Side-chain substitutions in a minibinder for CheW

The target was the bacterial purine-binding chemotaxis protein CheW.

Target sequence: MVGLVELVGFSLEGQRYALPLSVVRRVVFAVQVTPLPNAPGIVLGVVDFHGDVIPVLNVRRRFQLPERPIRVSDQFVIARSGGRMVALVIDAALGVIRCKQAAIVPVSLLMPGQDQFQGVIKLDDGLMLIHDLDKFLSLEDASTLDTALDRVGPC

Starting binder sequence: SIYMSKEFKEKLHKKFIKRIKELGISEETRNKFREAFKKATPEGKAIVLIYMFLFIHFRNNKKKQKKLVDNMIEFVKKQ

Backbone model:
Amino acid sequence: MVGLVELVGFSLEGQRYALPLSVVRRVVFAVQVTPLPNAPGIVLGVVDFHGDVIPVLNVRRRFQLPERPIRVSDQFVIARSGGRMVALVIDAALGVIRCKQAAIVPVSLLMPGQDQFQGVIKLDDGLMLIHDLDKFLSLEDASTLDTALDRVGPC
Amino acid sequence: SIYMSKEFKEKLHKKFIKRIKELGISEETRNKFREAFKKATPEGKAIVLIYMFLFIHFRNNKKKQKKLVDNMIEFVKKQ
């Protein structure tokens, strides 16, 4: 459907964010995170999701929001970032949002060189930021994460 | 196309003005911006509101906030 965009909305610190529906696998309630030695600071640790070890990402730190410990009421968005599955720690899922492409203002037009957010969605009660999950981890952090994940394997 | 509510715009504007003062942006510069914003088209005003939203989002990054103010002023001057 030309001009229609489907997104999954979520909240953090009273701000609204979204990811393309196509990258979201599912949303689950938070579970205890196992620390991952030598992981990048943006990684809180790992969880076991159906037999797969998935890194849990510190979204609050990435978005420069006030940080706090994970609460039992928090949720994880299980989503694809590049070639890997990740878990994003969020305050609450807001469901699927369908909007016209015309309702999206590209962030690059307002902040050249910034690639963390794809766009801003205009809604009747406010604004929502669309995150580019492929840009969550720098190449350096992705490499450090891979090394840390390899060290917890058998040996 | 659904547009932003009056309540959201007022809350956003209040936060923006408070933070602009905290950054030390002069009253003279704020007045020039205010006058140019009044003259902007409805489309231009919508973009300025998005700049304000991004500015508040990056409230923990003074460098990005100052760059957003510079970009916003440049945008309004082109209106």
């Amino acid at each position: 459907m030309v001009g229609l965009v489907e997104l999954v909305g979520f909240s953090l610190e009273g701000q609204r964010y979204a990811l393309p529906l196509s990258v979201v696998r599912r949303v689950v309630f938070a579970v205890q995170v196992t620390p991952l030695p030598n992981a990048p600071g943006i990684v809180l640790g790992v969880v076991d999701f159906h037999g797969d070890v998935i890194p849990v990402l510190n979204v609050r730190r990435r978005f420069q929001l006030p940080e706090r410990p994970i609460r039992v009421s928090d949720q994880f968005v299980i989503a694809r970032s590049g070639g890997r599955m990740v878990a994003l720690v969020i305050d609450a899922a807001l469901g699927v949002i369908r909007c016209k492409q015309a309702a999206i203002v590209p962030v690059s037009l307002l902040m050249p060189g910034q690639d963390q957010f794809q766009g801003v969605i205009k809604l009747d009660d406010g604004l929502m930021l669309i995150h580019d999950l492929d840009k969550f981890l720098s190449l350096e952090d992705a490499s450090t994460l891979d090394t840390a994940l390899d060290r917890v394997g058998p040996c | 196309s659904i547009y932003m509510s009056k309540e959201f715009k007022e809350k956003l504007h209040k936060k923006f003005i408070k933070r602009i003062k905290e950054l030390g942006i002069s009253e003279e510069t704020r007045n020039k911006f205010r006058e140019a914003f009044k003259k902007a088209t409805p489309e231009g005003k919508a973009i300025v509101l998005i700049y304000m939203f991004l500015f508040i989002h990056f409230r923990n990054n003074k460098k990005k906030q100052k760059k957003l103010v510079d970009n916003m002023i440049e945008f309004v001057k082109k209106q």

All structures and binding changes described here were computed by a structure prediction model, not measured.

The first step changed the binder's Phe53 to Leu, in helix 3, where the ring had rested on the target's strand residues Leu127 and Leu129. The substitution was predicted to impair binding, and the starting design remained the template. Leucine reached Gly126 and Leu127 but not Leu129, probably covering less of this nonpolar surface than the ring had.

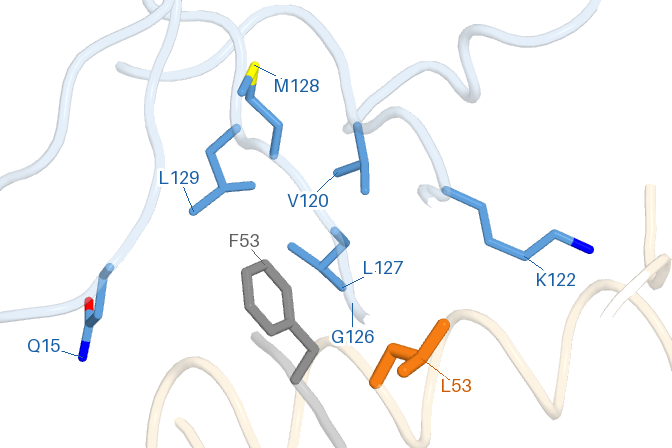
Phe53 to Leu near Leu127 and Leu129, with the old side chain gray, the new one orange and target residues blue. Here and below, any dashes link polar atoms that lie close in one sampled model; the text follows the consensus of the predictions, so the two can differ.

The next step changed the same Phe53 to Val. This was expected to hurt greatly and was dropped. The model could not place the binder reliably, plausibly because valine was shorter still and its branched shape suited a helix poorly.

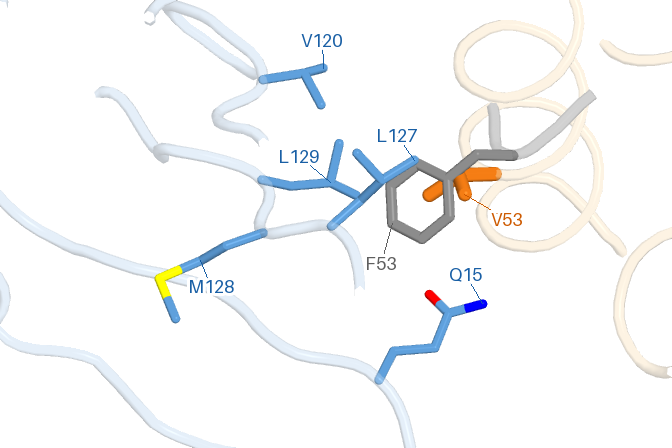
Phe53 to Val near the target's Val120, Leu127 and Leu129.

Arg34 to Ile altered a helix 2 residue with no consistent target contact. The variant was less likely to bind, by the model, and was set aside. Isoleucine made no contact either, but the binder's Met4, Ser5 and Phe8 lost interactions with the target's Leu127, Asp124 and Gly126, respectively, suggesting an indirect effect.

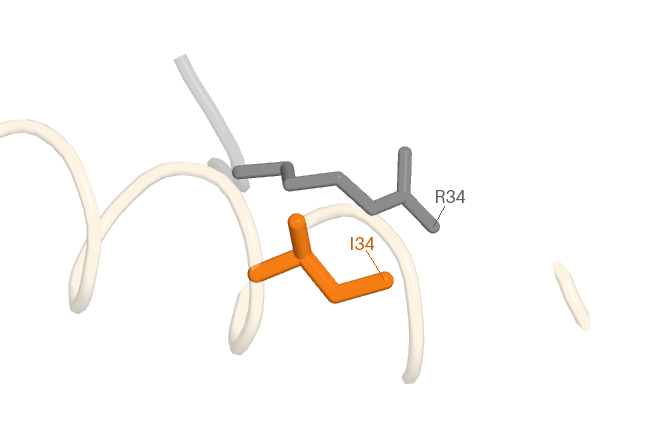
Arg34 to Ile, with no target residue close enough to draw.

Leu54 to Trp replaced a helix 3 side chain that lay against the target's Leu110. The substitution was computed to be strongly unfavorable, and leucine stayed. No dependable complex emerged; the rigid indole may have fitted poorly in a space suited to leucine.

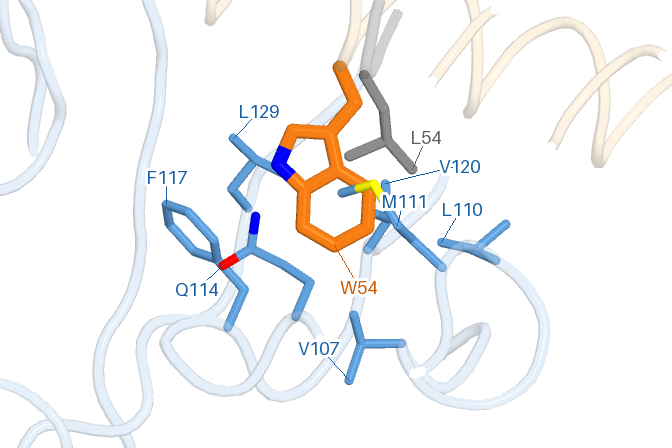
Leu54 to Trp among the target's Val107, Leu110, Met111 and Phe117.

One step combined Ser1 to Asp, Phe8 to Trp, Leu54 to Lys and Leu68 to Tyr. Ser1 had lacked a stable partner, Phe8 had met the target's Asp125, Gly126 and Leu127, and Leu54 and Leu68 had met Leu110 and Met111, respectively. Predicted binding fell sharply, and the set was discarded. The binder's placement became uncertain. Burying lysine's charge could have been costly, though no substitution was isolated.

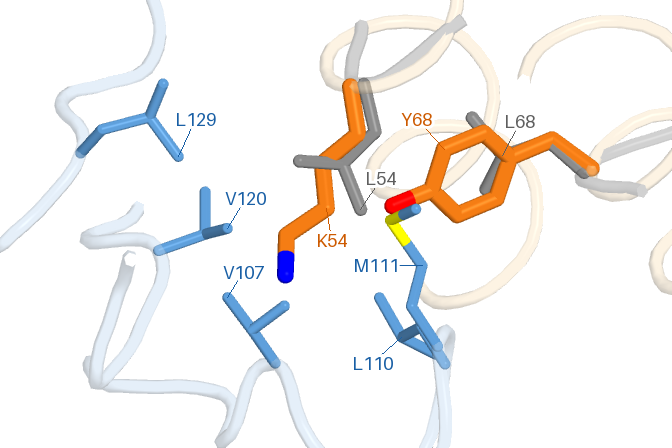
Leu54 to Lys and Leu68 to Tyr near Leu110 and Met111, with the variant laid onto the earlier pose.

Leu49 to Arg, Tyr51 to His, Lys64 to Arg and Leu68 to Ala came together. Leu49 had grazed the target's Leu127, Tyr51 had covered Leu110, and the other two had leaned on Met111 from helix 4. The variant was far less likely to bind, by the model, and the template stood. No reliable arrangement was found, perhaps because the set traded nonpolar bulk for charged or smaller groups.

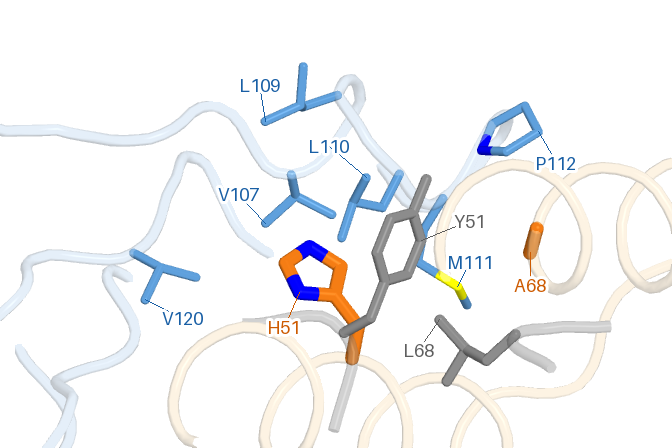
Tyr51 to His and Leu68 to Ala near the target's Leu110 and Met111.

Phe16 to Gln changed a helix 1 residue that had no lasting contact with the target. It was predicted to improve binding greatly, and this variant became the template. Glutamine only brushed the target's Leu127, but nearby parts of the binder rearranged. Ile2 gained Val105, Phe8 exchanged Leu127 for Lys122 and Asp124, Met4 left Leu127, and Ser5 lost its backbone hydrogen bond to Asp124. Removing the ring may have let helix 1 settle differently; glutamine's own contact hardly explained the gain.

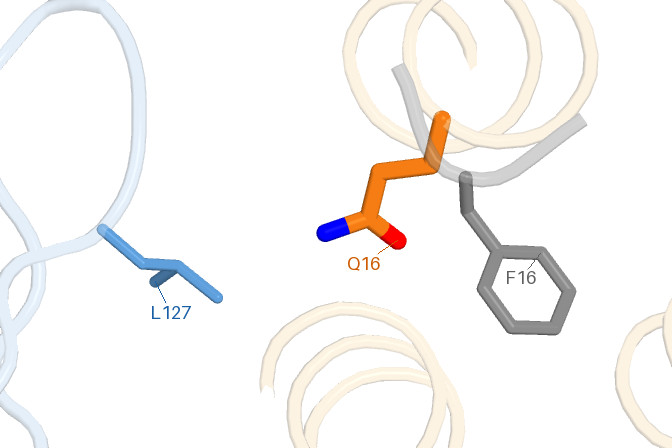
Phe16 to Gln near the target's Leu127, with the old binder laid onto the new pose.

The following step made Arg19 to Ala, Leu49 to Tyr, Phe53 to Tyr and Leu54 to Ala. Arg19 had hydrogen-bonded to the target's Gln15, Leu49 had skimmed Leu127, Phe53 had spanned Val120 and Leu127 through Leu129, and Leu54 had met Val107 and Leu110. The combination was expected to hurt badly and was not kept. The complex was poorly defined. A lost hydrogen bond, a buried hydroxyl or a cavity at position 54 could each have contributed.

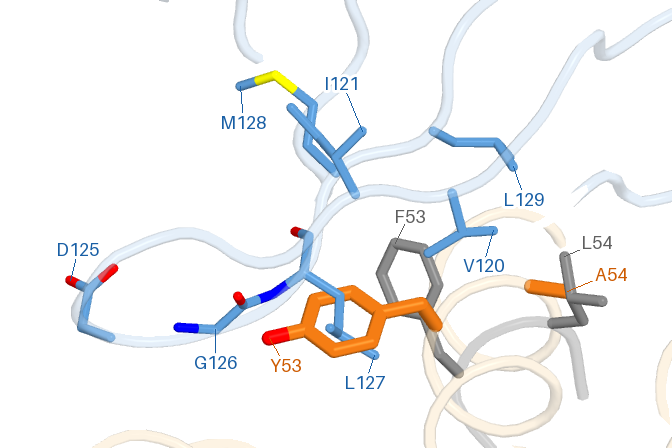
Phe53 to Tyr and Leu54 to Ala near Val120, Leu127 and Leu129, with the variant laid onto the earlier pose.

Ile20 to Met altered a helix 1 position without a regular target partner. Predicted binding was essentially unchanged, so the template kept isoleucine. Methionine also stayed clear of the target, apparently a tolerable exchange of nonpolar side chains.

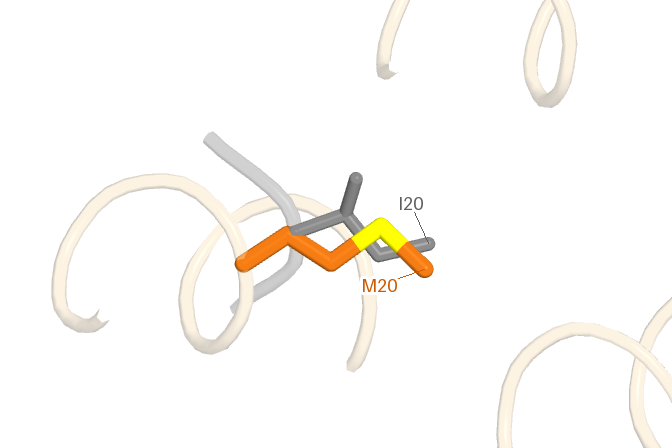
Ile20 to Met, with no target residue within drawing range.

Another step joined Ile2 to Val, Leu12 to Gln, Leu49 to Arg and Phe53 to Gln. Ile2 had touched the target's Val105 and Lys122, while the others had all bordered Leu127, Leu49 only faintly. The set was computed to be highly unfavorable and was abandoned. The model settled on no trustworthy complex, consistent with the cost of surrounding a hydrophobic residue with polar groups.

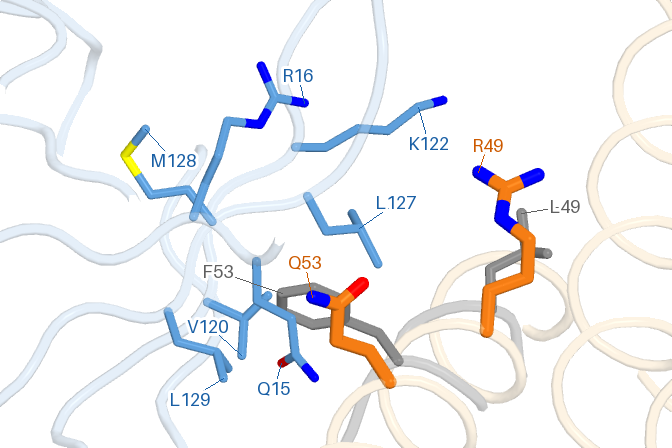
Phe53 to Gln and Leu49 to Arg near the target's Val120, Leu127 and Leu129.

Ala36 to Gly removed a helix 2 methyl group that had no persistent target contact. The substitution was computed to be neutral and was not adopted. Glycine found no partner, and the binder's Phe8 lost its contact with the target's Asp124, which therefore seemed dispensable.

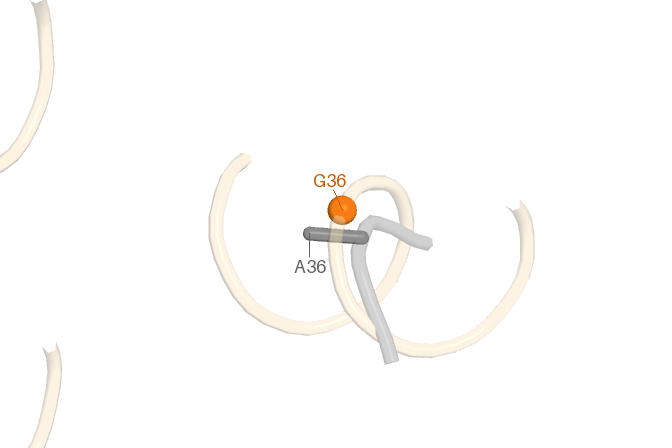
Ala36 to Gly, with no target residue near enough to show.

Lys63 to Glu reversed a charge in helix 4, where lysine had not steadily engaged the target. It was expected neither to help nor to hurt, and the template was retained. Glutamate was equally unengaged, so this charge probably mattered little.

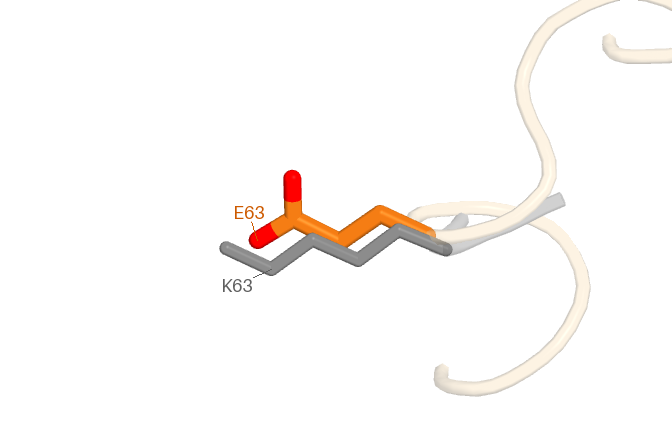
Lys63 to Glu, with no target residue close enough to appear.

Ile47 to Met, Tyr51 to Met, Phe53 to Trp and Lys64 to Ser formed the next step. Ile47 had brushed the target's Val105 and Leu110, Tyr51 had met Leu110, Phe53 had covered the strand residues, and Lys64 had met Met111. The set was predicted to impair binding severely and was dropped. Met47 and Met51 reached Val105 and Leu110, respectively, but Trp53 missed Val120, Ser64 scarcely reached Met111, and the binder's Leu54 lost Val107. Fit seemed to matter more than ring size, though the causes could not be separated.

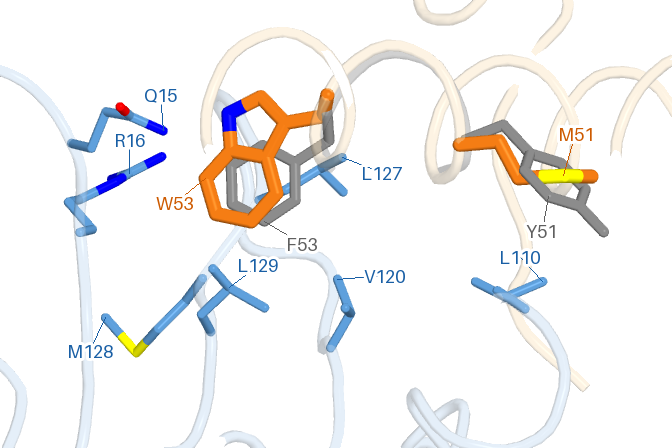
Phe53 to Trp and Tyr51 to Met near the target's Leu110, Val120 and Leu127.

Ile2 to Val, Phe53 to Ile, Phe58 to Glu and Leu68 to Asp were then combined. Ile2 had lain on the target's Val105 and Lys122, Phe53 on the strands, and Phe58 and Leu68 on Met111. This variant was much less likely to bind, by the model, and was not pursued. The binder shifted: Val2 met the target's Arg62, Ile53 moved to Leu110 and Met111, and both new acids formed salt bridges with Lys122. Those ion pairs apparently could not replace the original hydrophobic fit.

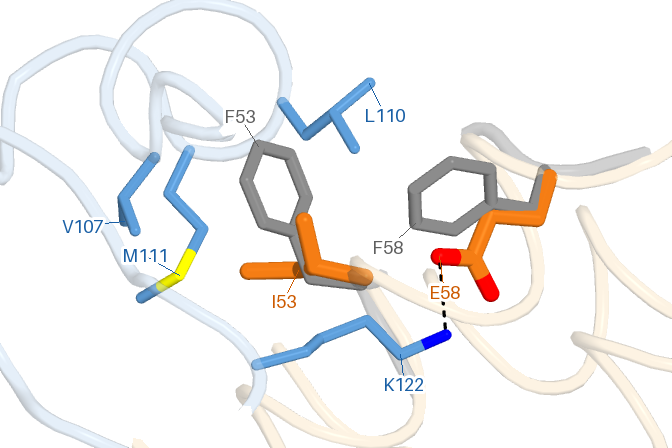
Phe53 to Ile and Phe58 to Glu near Leu110, Met111 and Lys122, with the old binder laid onto the new pose.

A further step made His13 to Phe, Ile20 to Met, Ala36 to Gly and Lys67 to Glu, all at positions without consistent target contacts. The combination was expected to help, and it became the template. Only Glu67, in helix 4, gained a partner, lying against the target's Met111, while the binder's Phe8 lost Asp124. Met20 and Gly36 had each been neutral alone, which hinted at Phe13, Glu67 or a joint effect without establishing any of them.

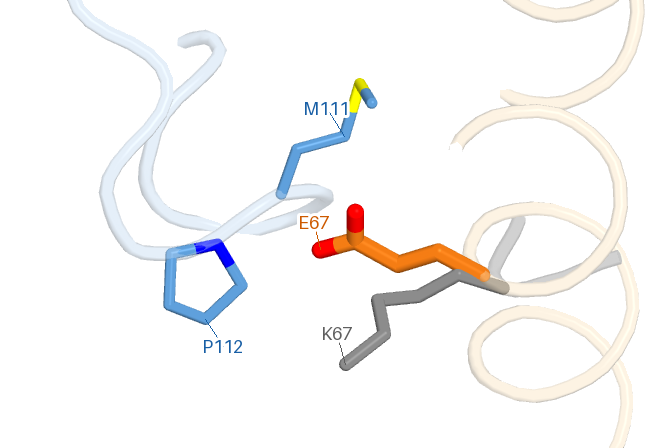
Lys67 to Glu beside the target's Met111 and Pro112.

Leu12 to Met, Ile47 to Leu, Ile50 to Val and Arg59 to Met followed. Leu12 had met the target's Leu127, Ile47 had grazed Leu110, Ile50 had bridged Val105, Leu110 and Val120, and Arg59 had skimmed Glu13, Gln15, Leu65 and Pro66. The set was computed to be unfavorable and was left behind. Leu47 engaged Leu109 and Leu110, and Met59 engaged Pro66, but Met12 slid to Gly126 and the shorter Val50 lost Val105. The binder's Lys15 and Arg19 also lost hydrogen bonds to the target backbone, so the losses probably outweighed the gains.

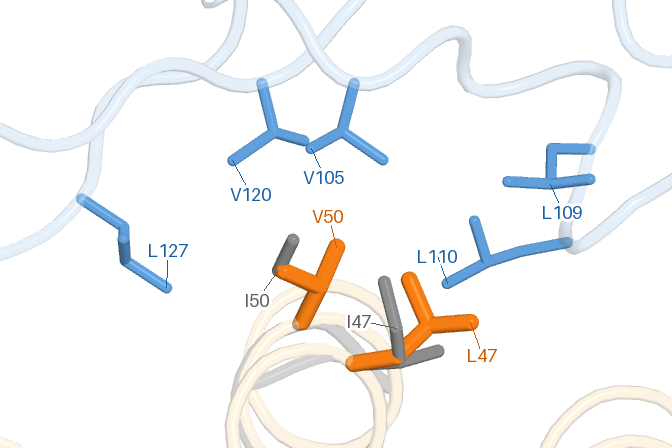
Ile50 to Val and Ile47 to Leu near the target's Val105, Leu110 and Val120.

The next step comprised Ile2 to Val, Tyr51 to Ala, Phe58 to Ile and Glu67 to Met. Ile2 had touched the target's Val105 and Lys122, Tyr51 Leu110, Phe58 Met111 and Phe117, and Glu67 Met111. A large loss of binding was predicted, and the template held. Val2 added Ala103, Met67 added Pro112 and Ala51 still reached Leu110, but Ile58 lost Phe117. Removing the aromatic rings may have thinned the interface despite the added contacts.

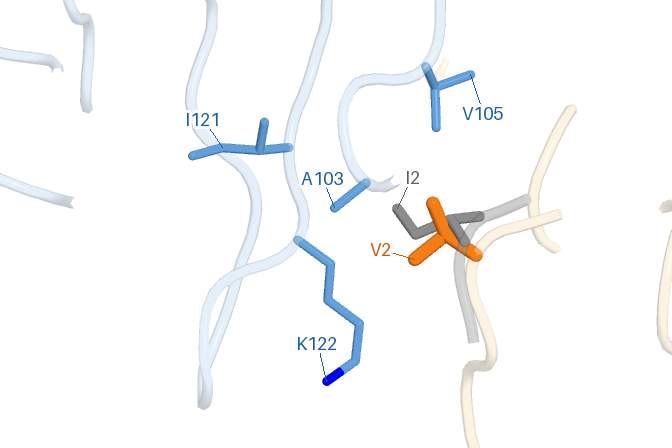
Ile2 to Val near the target's Ala103, Val105 and Lys122.

Phe8 to Ser removed a helix 1 ring that had rested on the target's Lys122, Asp125 and Gly126. It was expected to hurt, and phenylalanine stayed. Serine made no lasting contact, probably being too short to cover this turn and the hydrocarbon stem of Lys122.

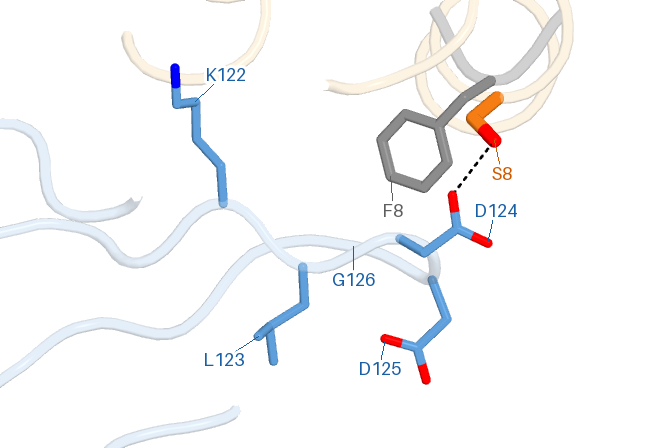
Phe8 to Ser beside the target's Lys122, Asp125 and Gly126.

Phe58 to Ile, Arg59 to Lys, Lys64 to Val and Leu68 to Asn were made together. Phe58, Lys64 and Leu68 had all met the target's Met111, Phe58 also reaching Phe117, while Arg59 had made only glancing contacts. The set was computed to be very unfavorable and was discarded. Ile58 and, faintly, Val64 met Gln114 instead, while Lys59 and Asn68 had no steady partners. Uncovering Met111 was a plausible cause.

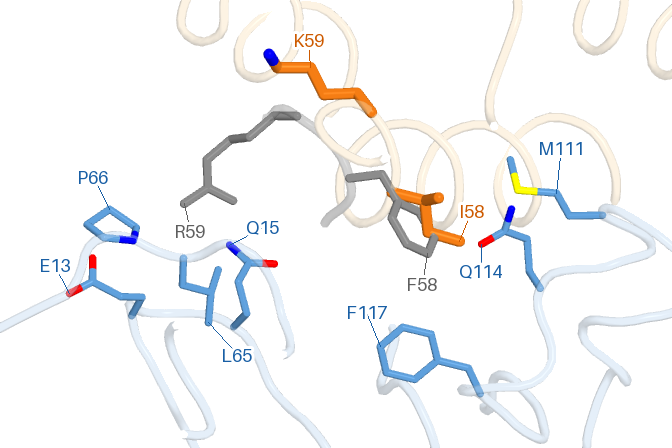
Phe58 to Ile and Arg59 to Lys near the target's Pro66, Met111, Gln114 and Phe117.

The best design carried His13 to Phe, Phe16 to Gln, Ile20 to Met, Ala36 to Gly and Lys67 to Glu. It was far more likely to bind than the starting design, by the model, with a confidently predicted interface.

Final binder sequence: SIYMSKEFKEKLFKKQIKRMKELGISEETRNKFREGFKKATPEGKAIVLIYMFLFIHFRNNKKKQKELVDNMIEFVKKQ

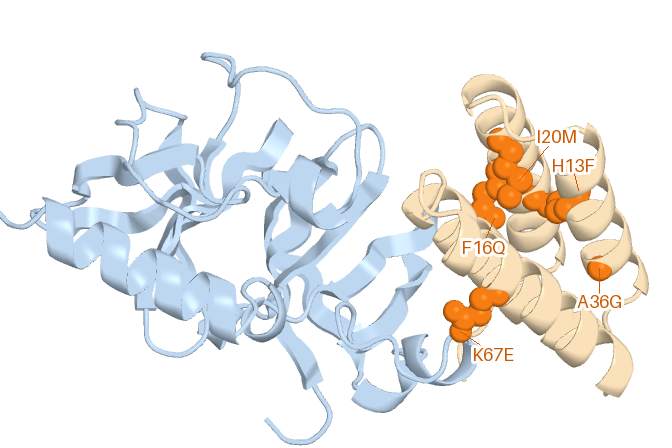
The final complex, with the target pale blue, the binder pale orange and side chains differing from the start as orange spheres.

The predictions favored a closely fitted hydrophobic face on the binder's helix 3: phenylalanine at 53 over the target's Val120, Leu127 and Leu129, and leucine at 54 against Leu110. A ring at 8 over the target's Lys122 to Gly126 turn was also preferred, as was glutamine over phenylalanine at 16. Evidence from combined substitutions, which was less certain, favored keeping Ile50 and Tyr51 against Leu110, and Phe58, Lys64 and Leu68 around Met111.

Polar binder residues bordered this core in the final model, though none was tested alone. His57 hydrogen-bonded to the target's Tyr17, Asn60 and Asn61 to Gln64, and Lys15, Arg19 and Asn71 to the target backbone. The predictions disfavored shrinking position 53, enlarging position 54, and sets that put charged or polar groups against the target's hydrophobic patches, even when salt bridges formed.